The target was the DNA sulfur modification protein DndE.

Target sequence: MSIETVRISEKAKRQLIAVKQRTGIEHWNVLCRWAFCLSLADDTLPSEATIPLDSNVEMTWRTFGGEHHEMYLALLKHRTYVEKKGTTQDSLGTQFKLHLHRGIGMLATSKDLIE

Starting minibinder sequence: KLLLLGMKMDDKLEEMGVGLDDLSLDEFKKLFEETKEEVGIEDPDFKEVVKEMRAEFEDIYKKSEDDGDNSAVAAIQLFQVVSKYYKRYKRRKQ

Modelled complex:
């Protein structure tokens, strides 16, 4: 089971643009992988809202995870399993989307990135 | 500022086009010190956390070199270290 493509919503794109401007961080994949990890560090379940993947920001899973893409997939599989969401292709894709977008929102409002 | 430190280090690796396995210990130390200086770590509690984190990163690098090409283990340990110190810092400041 694997994820091939990472896409974000137009809202998430705007949030990451604001983060880029505040921090000087330039790369989409860096922002996304840290957002994903930030969401995984939160023990609560992300909301099951519908998220439109309507922006032009798209990357492969390998670009998203870089050299450590297998680690990020293992983290996702583990989190999806313990949350009792199943480990099918569809379940992994849905949970990744939810965690990624929650994490982007957390980055956009994080006071740790200010100053 | 620990989150920003980790994110900026990762951004620099991405810009350089290298992974963590591609750096020598000396190169990693240099990158860490440059990034720490950019973040402007002034809080004494934060400085102490950063010192501990640096020491743990160096230890992971030494073990990875001793084990040869075990990059997946080193990467998992590095992420766990960053997550651990981020959680500790947040907990202390609540």
């Amino acid at each position: 089971m694997s994820i091939e493509t990472v896409r974000i919503s137009e809202k998430a794109k705007r949030q990451l643009i604001a983060v880029k401007q505040r921090t000087g961080i330039e790369h989409w994949n860096v922002l996304c992988r840290w957002a994903f990890c930030l969401s995984l560090a939160d023990d609560t379940l992300p909301s099951e809202a519908t998220i439109p993947l309507d922006s032009n920001v798209e990357m492969t899973w390998r670009t998203f995870g870089g050299e450590h893409h297998e680690m990020y997939l293992a983290l996702l599989k583990h989190r999806t399993y313990v949350e009792k969401k199943g480990t099918t292709q569809d379940s992994l894709g849905t949970q990744f989307k939810l965690h990624l977008h929650r994490g982007i929102g957390m980055l956009a409002t994080s006071k740790d990135l200010i100053e | 500022k620990l989150l920003l430190l980790g994110m900026k280090m990762d951004d620099k690796l991405e810009e350089m086009g290298v992974g963590l396995d591609d750096l020598s210990l000396d190169e990693f130390k240099k990158l860490f010190e440059e990034t720490k200086e950019e973040v402007g770590i002034e809080d004494p509690d934060f400085k102490e956390v950063v010192k501990e984190m640096r020491a743990e990163f160096e230890d992971i690098y030494k073990k990875s070199e001793d084990d040869g090409d075990n990059s997946a283990v080193a990467a998992i340990q590095l992420f766990q270290v960053v997550s651990k110190y981020y959680k500790r810092y947040k907990r202390r400041k609540q």

Computation, not experiment, underlay every structure and every effect on binding described here.

## Trial 1: Leu4Tyr/Val39Arg/Lys87Phe

In the starting binder, Leu4 on helix 1 rested against target Thr23 and Leu113, and Lys87 on helix 5 against target Ala41. Val39 on helix 2 had no steady partner on the target.

Predicted binding deteriorated after Leu4Tyr/Val39Arg/Lys87Phe, so the starting design remained the incumbent, the best so far. The variant could not be placed reliably on the target. Either aromatic ring may have crowded its site, but no substitution could be blamed individually.

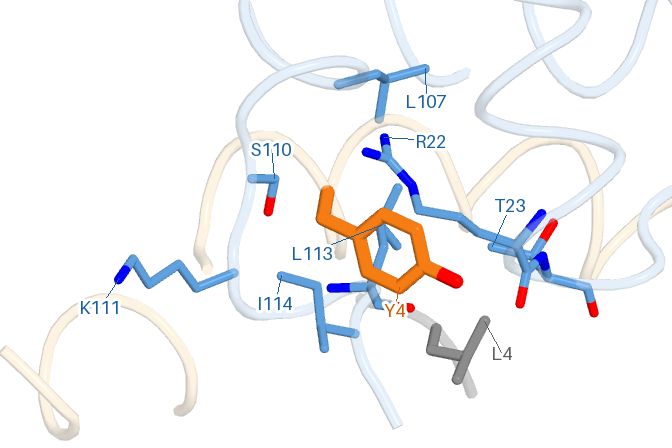
Leu4Tyr is laid onto the earlier pose near target Thr23 and Leu113, with the old side chain gray, the new one orange and target residues blue. Only one of the repeated predictions is pictured each time, with dashes for its possible hydrogen bonds; the text counts only contacts that most of the models share.

## Trial 2: Asp11Ser/Ile76Thr/Phe79Ala

Binder Asp11 on helix 1 touched target Ile25 and hydrogen-bonded to His27 and the backbone of Glu26 and His27. The binder's loop residue Ile76 met target Met71, and its Phe79 on helix 5 lay against target Cys37 and Leu75.

Asp11Ser/Ile76Thr/Phe79Ala weakened modelled binding and was dropped. No dependable pose emerged. Losing a carboxylate suited to backbone NH groups, losing nonpolar surface, or both could have been responsible.

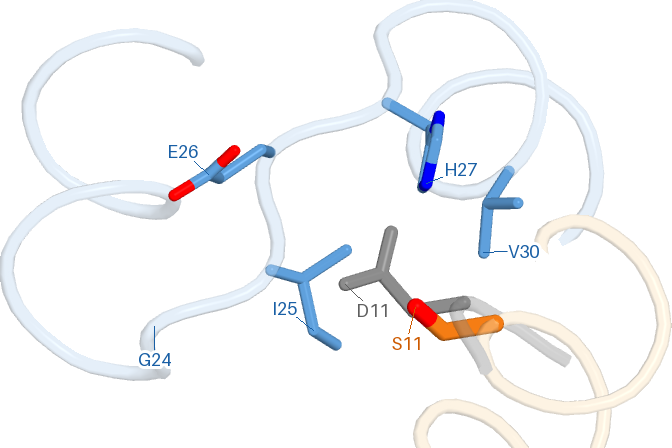
Asp11Ser is shown beside target Ile25, Glu26 and His27.

## Trial 3: Gly6Ile/Glu14His/Asp21Asn

On binder helix 1, Gly6 grazed target Trp34, while Glu14 touched target His27 and Val30, hydrogen-bonded to Asn29 and formed a salt bridge with Arg33. Asp21, in a binder loop, sat near the like charge of target Glu67.

Calculations indicated that Gly6Ile/Glu14His/Asp21Asn was roughly neutral toward complex formation, and the incumbent stayed. In a shifted pose, Ile6 packed against target Trp34, His14 hydrogen-bonded to target His27 and Asn29, and Asn21 to target Glu67. The salt bridge from position 14 disappeared, while one formed between binder Lys93 and target Asp112. Gains and losses may have cancelled.

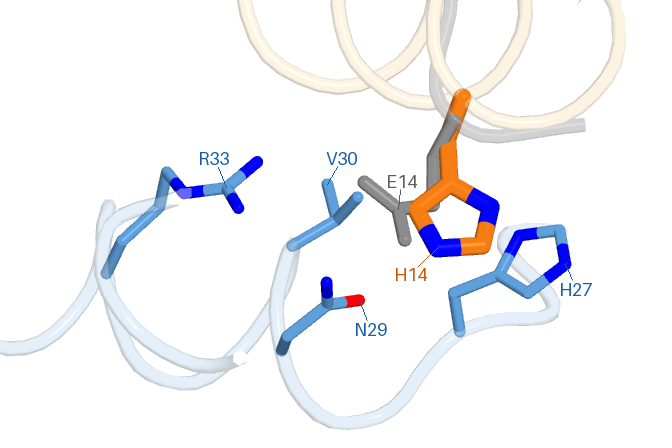
Glu14His is shown with target His27, Asn29, Val30 and Arg33.

## Trial 4: Leu20Asp

Leu20, in a binder loop, hydrogen-bonded to target Glu67 through its backbone.

With Leu20Asp in place, the target was predicted to be engaged worse than by the incumbent, which was kept. The binding geometry was uncertain. A further carboxylate beside binder Asp21 and Asp22, both already close to target Glu67, plausibly increased repulsion.

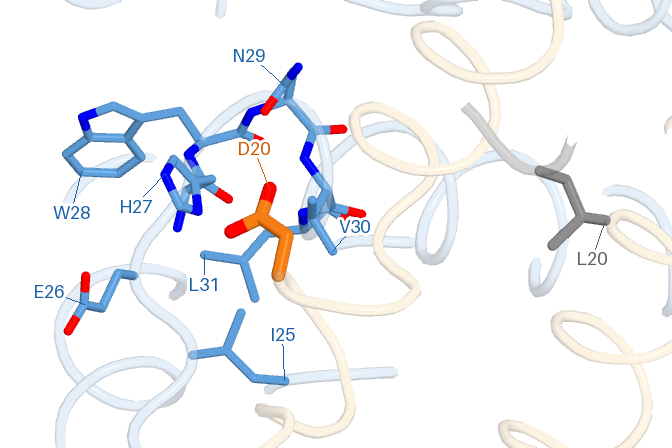
Leu20Asp is laid onto the earlier pose, with target Ile25 through Leu31 drawn.

## Trial 5: Lys1Asn/Lys8Met/Asp10Gly

Binder Lys1 brushed target Asp112 and Glu115, and Lys8 hydrogen-bonded to the backbone of target Thr23. Asp10 on helix 1 touched target Val30, formed a salt bridge with Arg33 and hydrogen-bonded to Trp34.

If Lys1Asn/Lys8Met/Asp10Gly was made, the binder was expected to bind worse, so the set was discarded. No trustworthy pose was found. Glycine removed a well-connected carboxylate and may have loosened the helix, although the other substitutions could also have contributed.

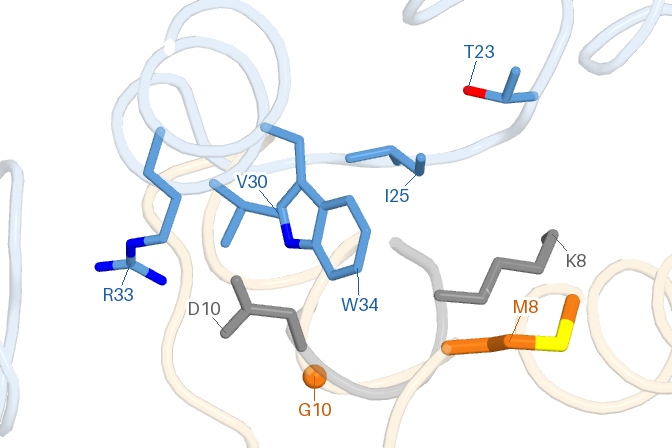
Asp10Gly and Lys8Met are laid onto the earlier pose near target Thr23, Arg33 and Trp34.

## Trial 6: Phe79Pro

Binder Phe79, near the start of helix 5, contacted target Cys37 and Leu75.

Computed binding deteriorated after Phe79Pro, and the incumbent stood. The variant had no well-defined placement. In this sequence background, the smaller ring perhaps gave up packing that neighboring residues could not replace.

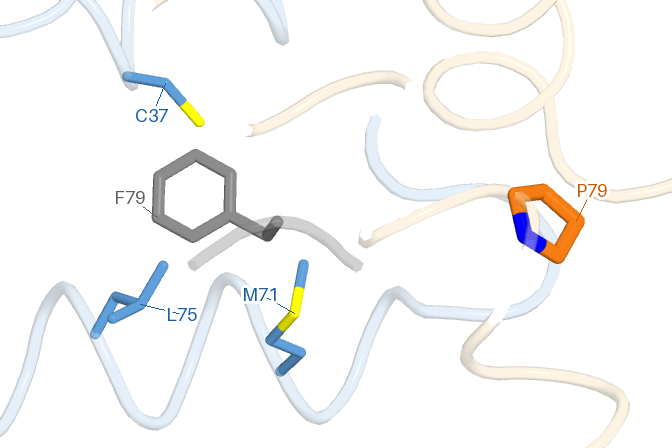
Phe79Pro is laid onto the earlier pose beside target Cys37, Met71 and Leu75.

## Trial 7: Asp21Ser/Phe79Tyr

Binder Asp21 faced the negative charge of target Glu67, and Phe79 leaned on target Cys37 and Leu75.

Asp21Ser/Phe79Tyr strengthened predicted binding, and the variant became the incumbent. Ser21 hydrogen-bonded to target Glu67, while Tyr79 stayed against target Cys37 and added a hydrogen bond to its backbone. Exchanging a repulsive charge for a hydrogen-bonding hydroxyl was a plausible benefit, but its share could not be separated from that of the tyrosine.

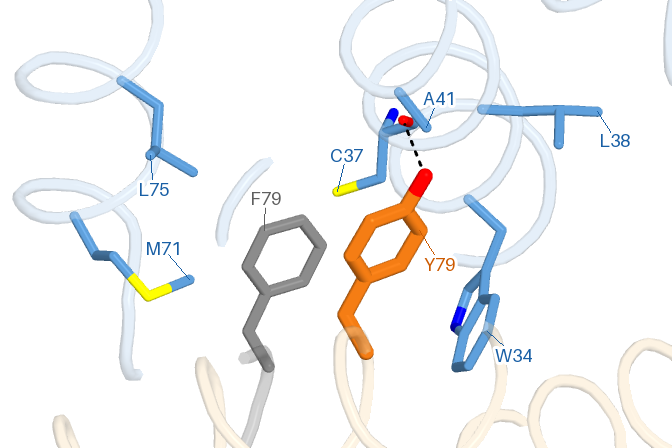
Phe79Tyr is shown among target Trp34, Cys37, Met71 and Leu75.

## Trial 8: Met7Leu/Asp10Tyr/Leu20His

Met7 on binder helix 1 nestled among target Ile25, Trp34, Leu107 and Leu113. Binder Asp10 bonded to target Arg33 and Trp34, and the Leu20 backbone to target Glu67.

Calculations indicated that Met7Leu/Asp10Tyr/Leu20His strongly disfavored complex formation, and it was rejected. New contacts could not be assigned reliably. Branched leucine may have fitted less well than flexible methionine, and tyrosine could not preserve the salt bridge, but neither effect was isolated.

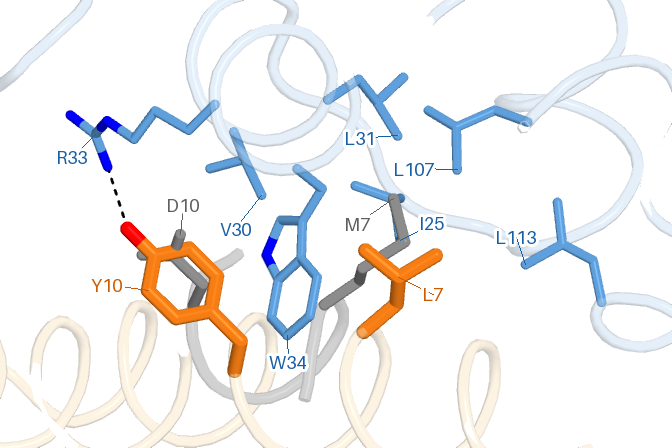
Met7Leu and Asp10Tyr are shown with target Ile25, Arg33, Trp34 and Leu107.

## Trial 9: Ser83Ile

Ser83 on binder helix 5 made no consistent contact with the target.

With Ser83Ile in place, the target was predicted to be engaged better than by the incumbent, and the substitution was carried forward. Ile83 reached target Cys37, and binder Tyr79 gained packing against target Trp34 and Tyr72. A larger nonpolar side chain probably filled space that serine had left open.

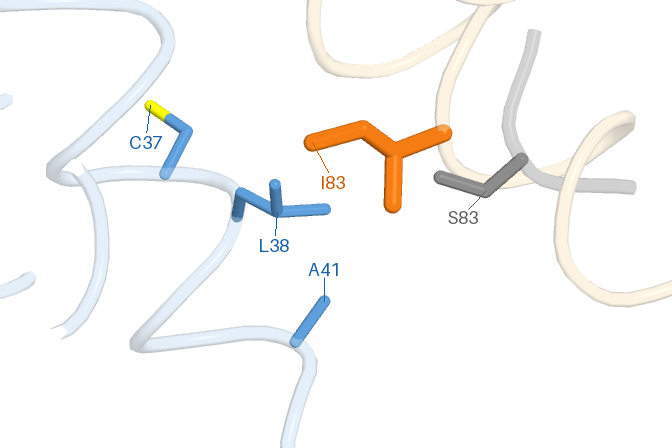
Ser83Ile is shown beside target Cys37, Leu38 and Ala41.

## Trial 10: Met7Tyr

Binder Met7 occupied the hydrophobic site lined by target Ile25, Trp34, Leu107 and Leu113.

If Met7Tyr was made, the binder was expected to bind far worse, so methionine stayed. The complex could not be modelled with confidence. A site suited to a slender, flexible chain probably could not accommodate a rigid ring with a polar tip.

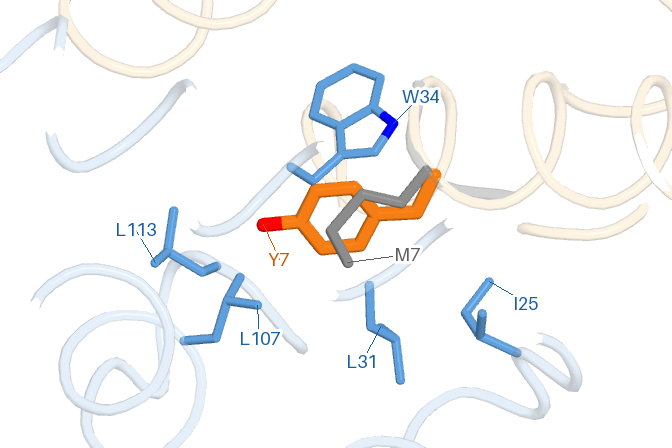
Met7Tyr is shown among target Ile25, Trp34, Leu107 and Leu113.

## Trial 11: Leu2Gln/Gln80Ile/Val82Phe

Binder Leu2 only skimmed target Asp112. On helix 5, Gln80 had no lasting target contact, and Val82 rested on target Trp34.

Modelled binding deteriorated sharply after Leu2Gln/Gln80Ile/Val82Phe, and the incumbent was retained. Gln2 had no steady target partner, Ile80 grazed target Leu75, and Phe82 still met Trp34. Binder Ala72, Val73 and Ile76 gained contacts, but Leu3 lost target Leu38 and Tyr79 lost target Met71. Extra bulk at position 82 may have disturbed nearby packing, though the contacts did not explain so large a loss.

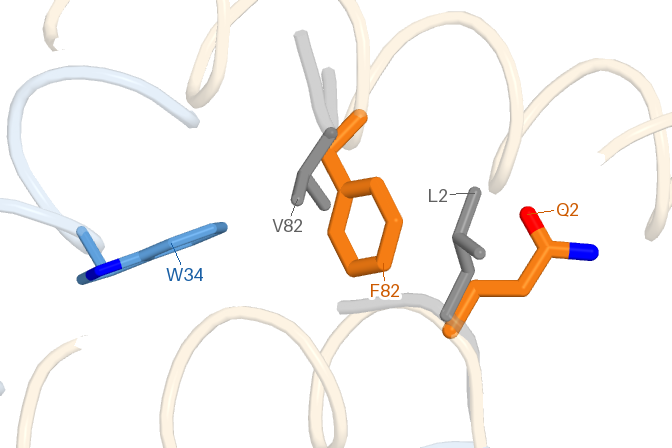
Val82Phe and Leu2Gln are shown with target Trp34.

## Trial 12: Glu15Leu

Glu15 on binder helix 1 hydrogen-bonded to and packed against target His27, but also lay near the like charge of target Glu26.

Glu15Leu greatly weakened predicted binding and was not kept. No reliable pose was obtained. The hydrogen bond, which leucine's side chain could not make, may have been worth more than any relief from repulsion.

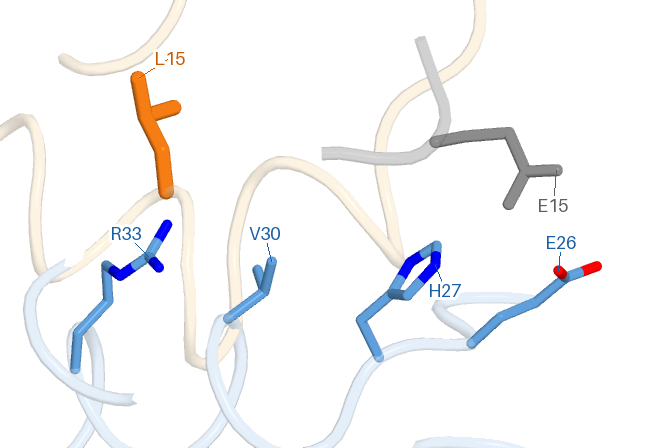
Glu15Leu is laid onto the earlier pose near target Glu26 and His27.

## Trial 13: Gly6Ala

Gly6 on binder helix 1 made only glancing contact with target Trp34.

Calculations indicated that Gly6Ala disfavored complex formation, so glycine remained. Ala6 packed against target Trp34, but binder Leu3 lost contact with target Leu38, suggesting that one contact came at the expense of another. Simple lack of room was a doubtful explanation, because the larger isoleucine had been tolerated in trial 3, albeit with other substitutions and a shifted pose.

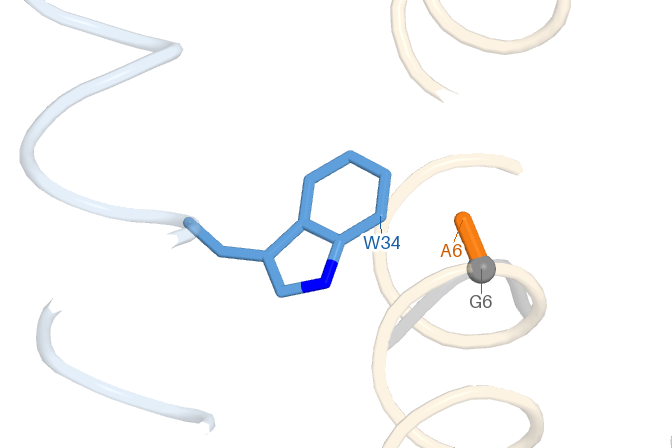
Gly6Ala is shown beside target Trp34.

## Trial 14: Tyr79Pro

Binder Tyr79 lay against target Trp34, Cys37, Met71 and Tyr72.

With Tyr79Pro in place, the target was predicted to be engaged far better, and this variant became the incumbent. Pro79 packed against target Arg33, Trp34 and Cys37, and binder Met7 gained contact with target Leu31. Proline is often tolerated in the first turn of a helix, and its compact ring may have allowed a closer fit.

The same residue had fared poorly in trial 6, before Ser21 and Ile83 were present. One inference was that Ile83, a helical turn away, supplied packing that made a large ring at position 79 unnecessary.

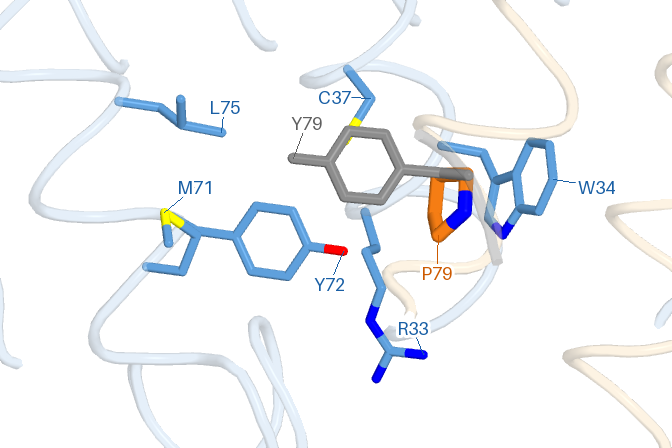
Tyr79Pro is shown with target Arg33, Trp34, Cys37, Met71 and Tyr72.

## Trial 15: Leu3Ala/Ala74Gly/Ala75Gln

Binder Leu3 touched target Trp34, Leu38 and Asp112, with a backbone hydrogen bond to the last. On binder helix 4, the Ala74 backbone hydrogen-bonded to target His68, which Ala75 lightly brushed.

If Leu3Ala/Ala74Gly/Ala75Gln was made, the binder was expected to bind far worse, and the incumbent held. The variant's placement was unresolved. Shortening Leu3 probably sacrificed hydrophobic contact, and glycine may have destabilized helix 4, but the effects could not be separated.

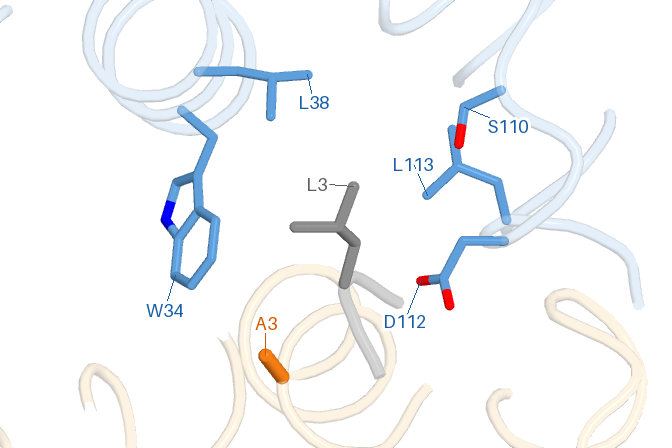
Leu3Ala is laid onto the earlier pose near target Trp34, Leu38 and Asp112.

## Trial 16: Pro79Ser

Binder Pro79 sat against target Arg33, Trp34 and Cys37.

Computed binding deteriorated greatly after Pro79Ser, so proline was kept. Ser79 made no steady target contact, the pose shifted, and binder Lys1, Leu2 and Leu3 lost their backbone hydrogen bonds to target Asp112. Small size alone apparently did not suffice, and proline's nonpolar surface or rigidity probably mattered.

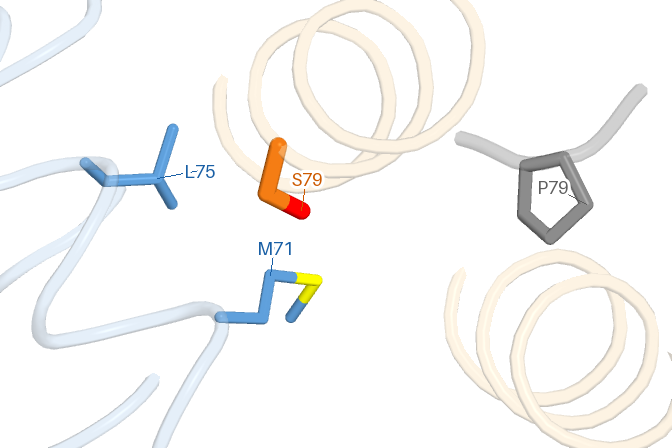
Pro79Ser is shown near target Met71 and Leu75, with the old binder laid onto the new pose.

## Trial 17: Lys87Met

Lys87 on binder helix 5 hydrogen-bonded to the backbone of target Ala41.

Lys87Met left predicted binding essentially unchanged, and the incumbent kept its lysine. Met87 packed against target Ala41, while binder Leu4 lost a backbone hydrogen bond to target Asp112. Nonpolar contact seemed roughly to compensate for the lost polar ones.

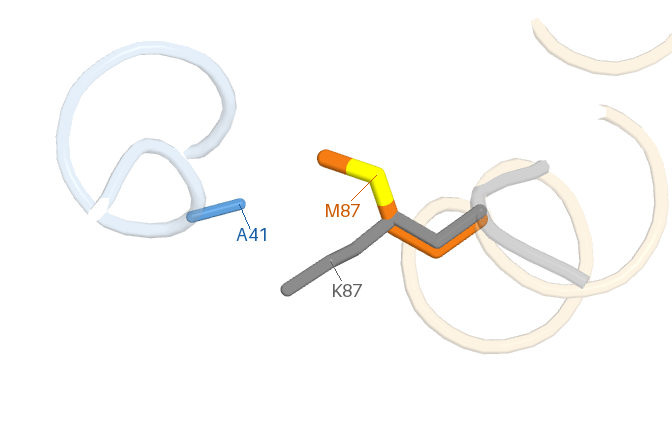
Lys87Met is shown beside target Ala41.

## Trial 18: Leu2Ile/Ile76Val/Gln77Ser

The backbone of binder Leu2 hydrogen-bonded to target Asp112. In the loop before helix 5, Ile76 grazed target His68, and Gln77 lay against target His68 and Met71.

Calculations indicated that Leu2Ile/Ile76Val/Gln77Ser favored complex formation, and it became the incumbent. The Val76 backbone hydrogen-bonded to target His68, Ser77 touched target Met71 and hydrogen-bonded to Tyr72, and binder Ile83 reached target Trp34. Ile2 had no steady target contact, and binder Leu3 and Leu4 lost contacts with target Asp112. Shorter side chains may have seated the loop well enough to outweigh those losses, though none of these substitutions was tested alone.

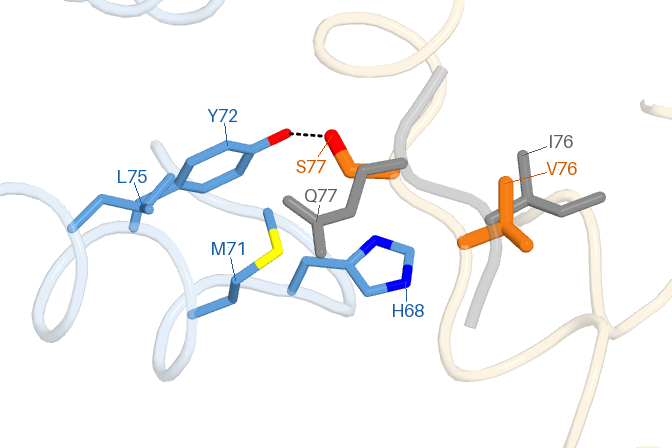
Gln77Ser and Ile76Val are shown with target His68, Met71 and Tyr72.

## The best design

The variant from trial 18 ranked highest, with a confidently modelled interface and far better predicted binding than the start. It carried Leu2Ile/Asp21Ser/Ile76Val/Gln77Ser/Phe79Pro/Ser83Ile.

Final sequence: KILLLGMKMDDKLEEMGVGLSDLSLDEFKKLFEETKEEVGIEDPDFKEVVKEMRAEFEDIYKKSEDDGDNSAVAAVSLPQVVIKYYKRYKRRKQ

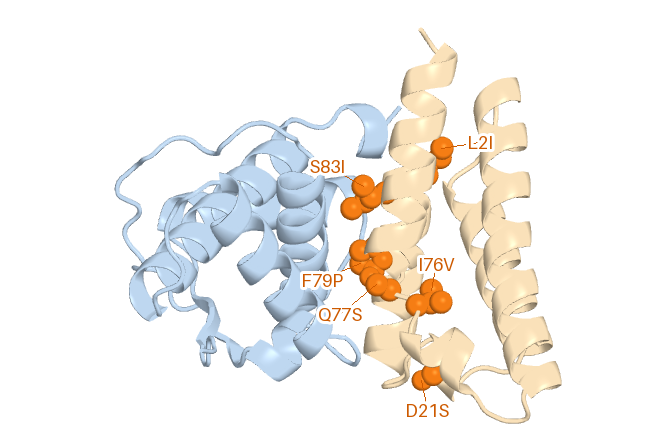
The whole final complex is shown with the target pale blue, the binder pale orange and the side chains that differ from the start as orange spheres.

## What DndE wanted from a binder

The predictions favored closely fitted nonpolar side chains around target Trp34, Cys37 and Leu38. The binder supplied Leu3 and flexible Met7 from helix 1, and Pro79, Val82 and Ile83 from helix 5. Proline was favored only once Ser21 and Ile83 were present.

Along target Glu26 to Trp34, the preferred designs retained binder Asp10, Asp11, Glu14 and Glu15, whose carboxylates provided hydrogen bonds and, from positions 10 and 14, salt bridges to target Arg33. They also placed a neutral Ser21 opposite target Glu67, and the short Val76 and Ser77 against target His68, Met71 and Tyr72. Binder position 87 accepted lysine or methionine.

Single substitutions in the binder argued against tyrosine at 7, leucine at 15 and serine at 79, which brought large predicted losses, and against alanine at 6 or added negative charge at 20. Sets that shortened Leu3, replaced Asp10 or Asp11, or put aromatic rings at 4 or 82 were also disfavored, although the responsible substitution remained uncertain in each.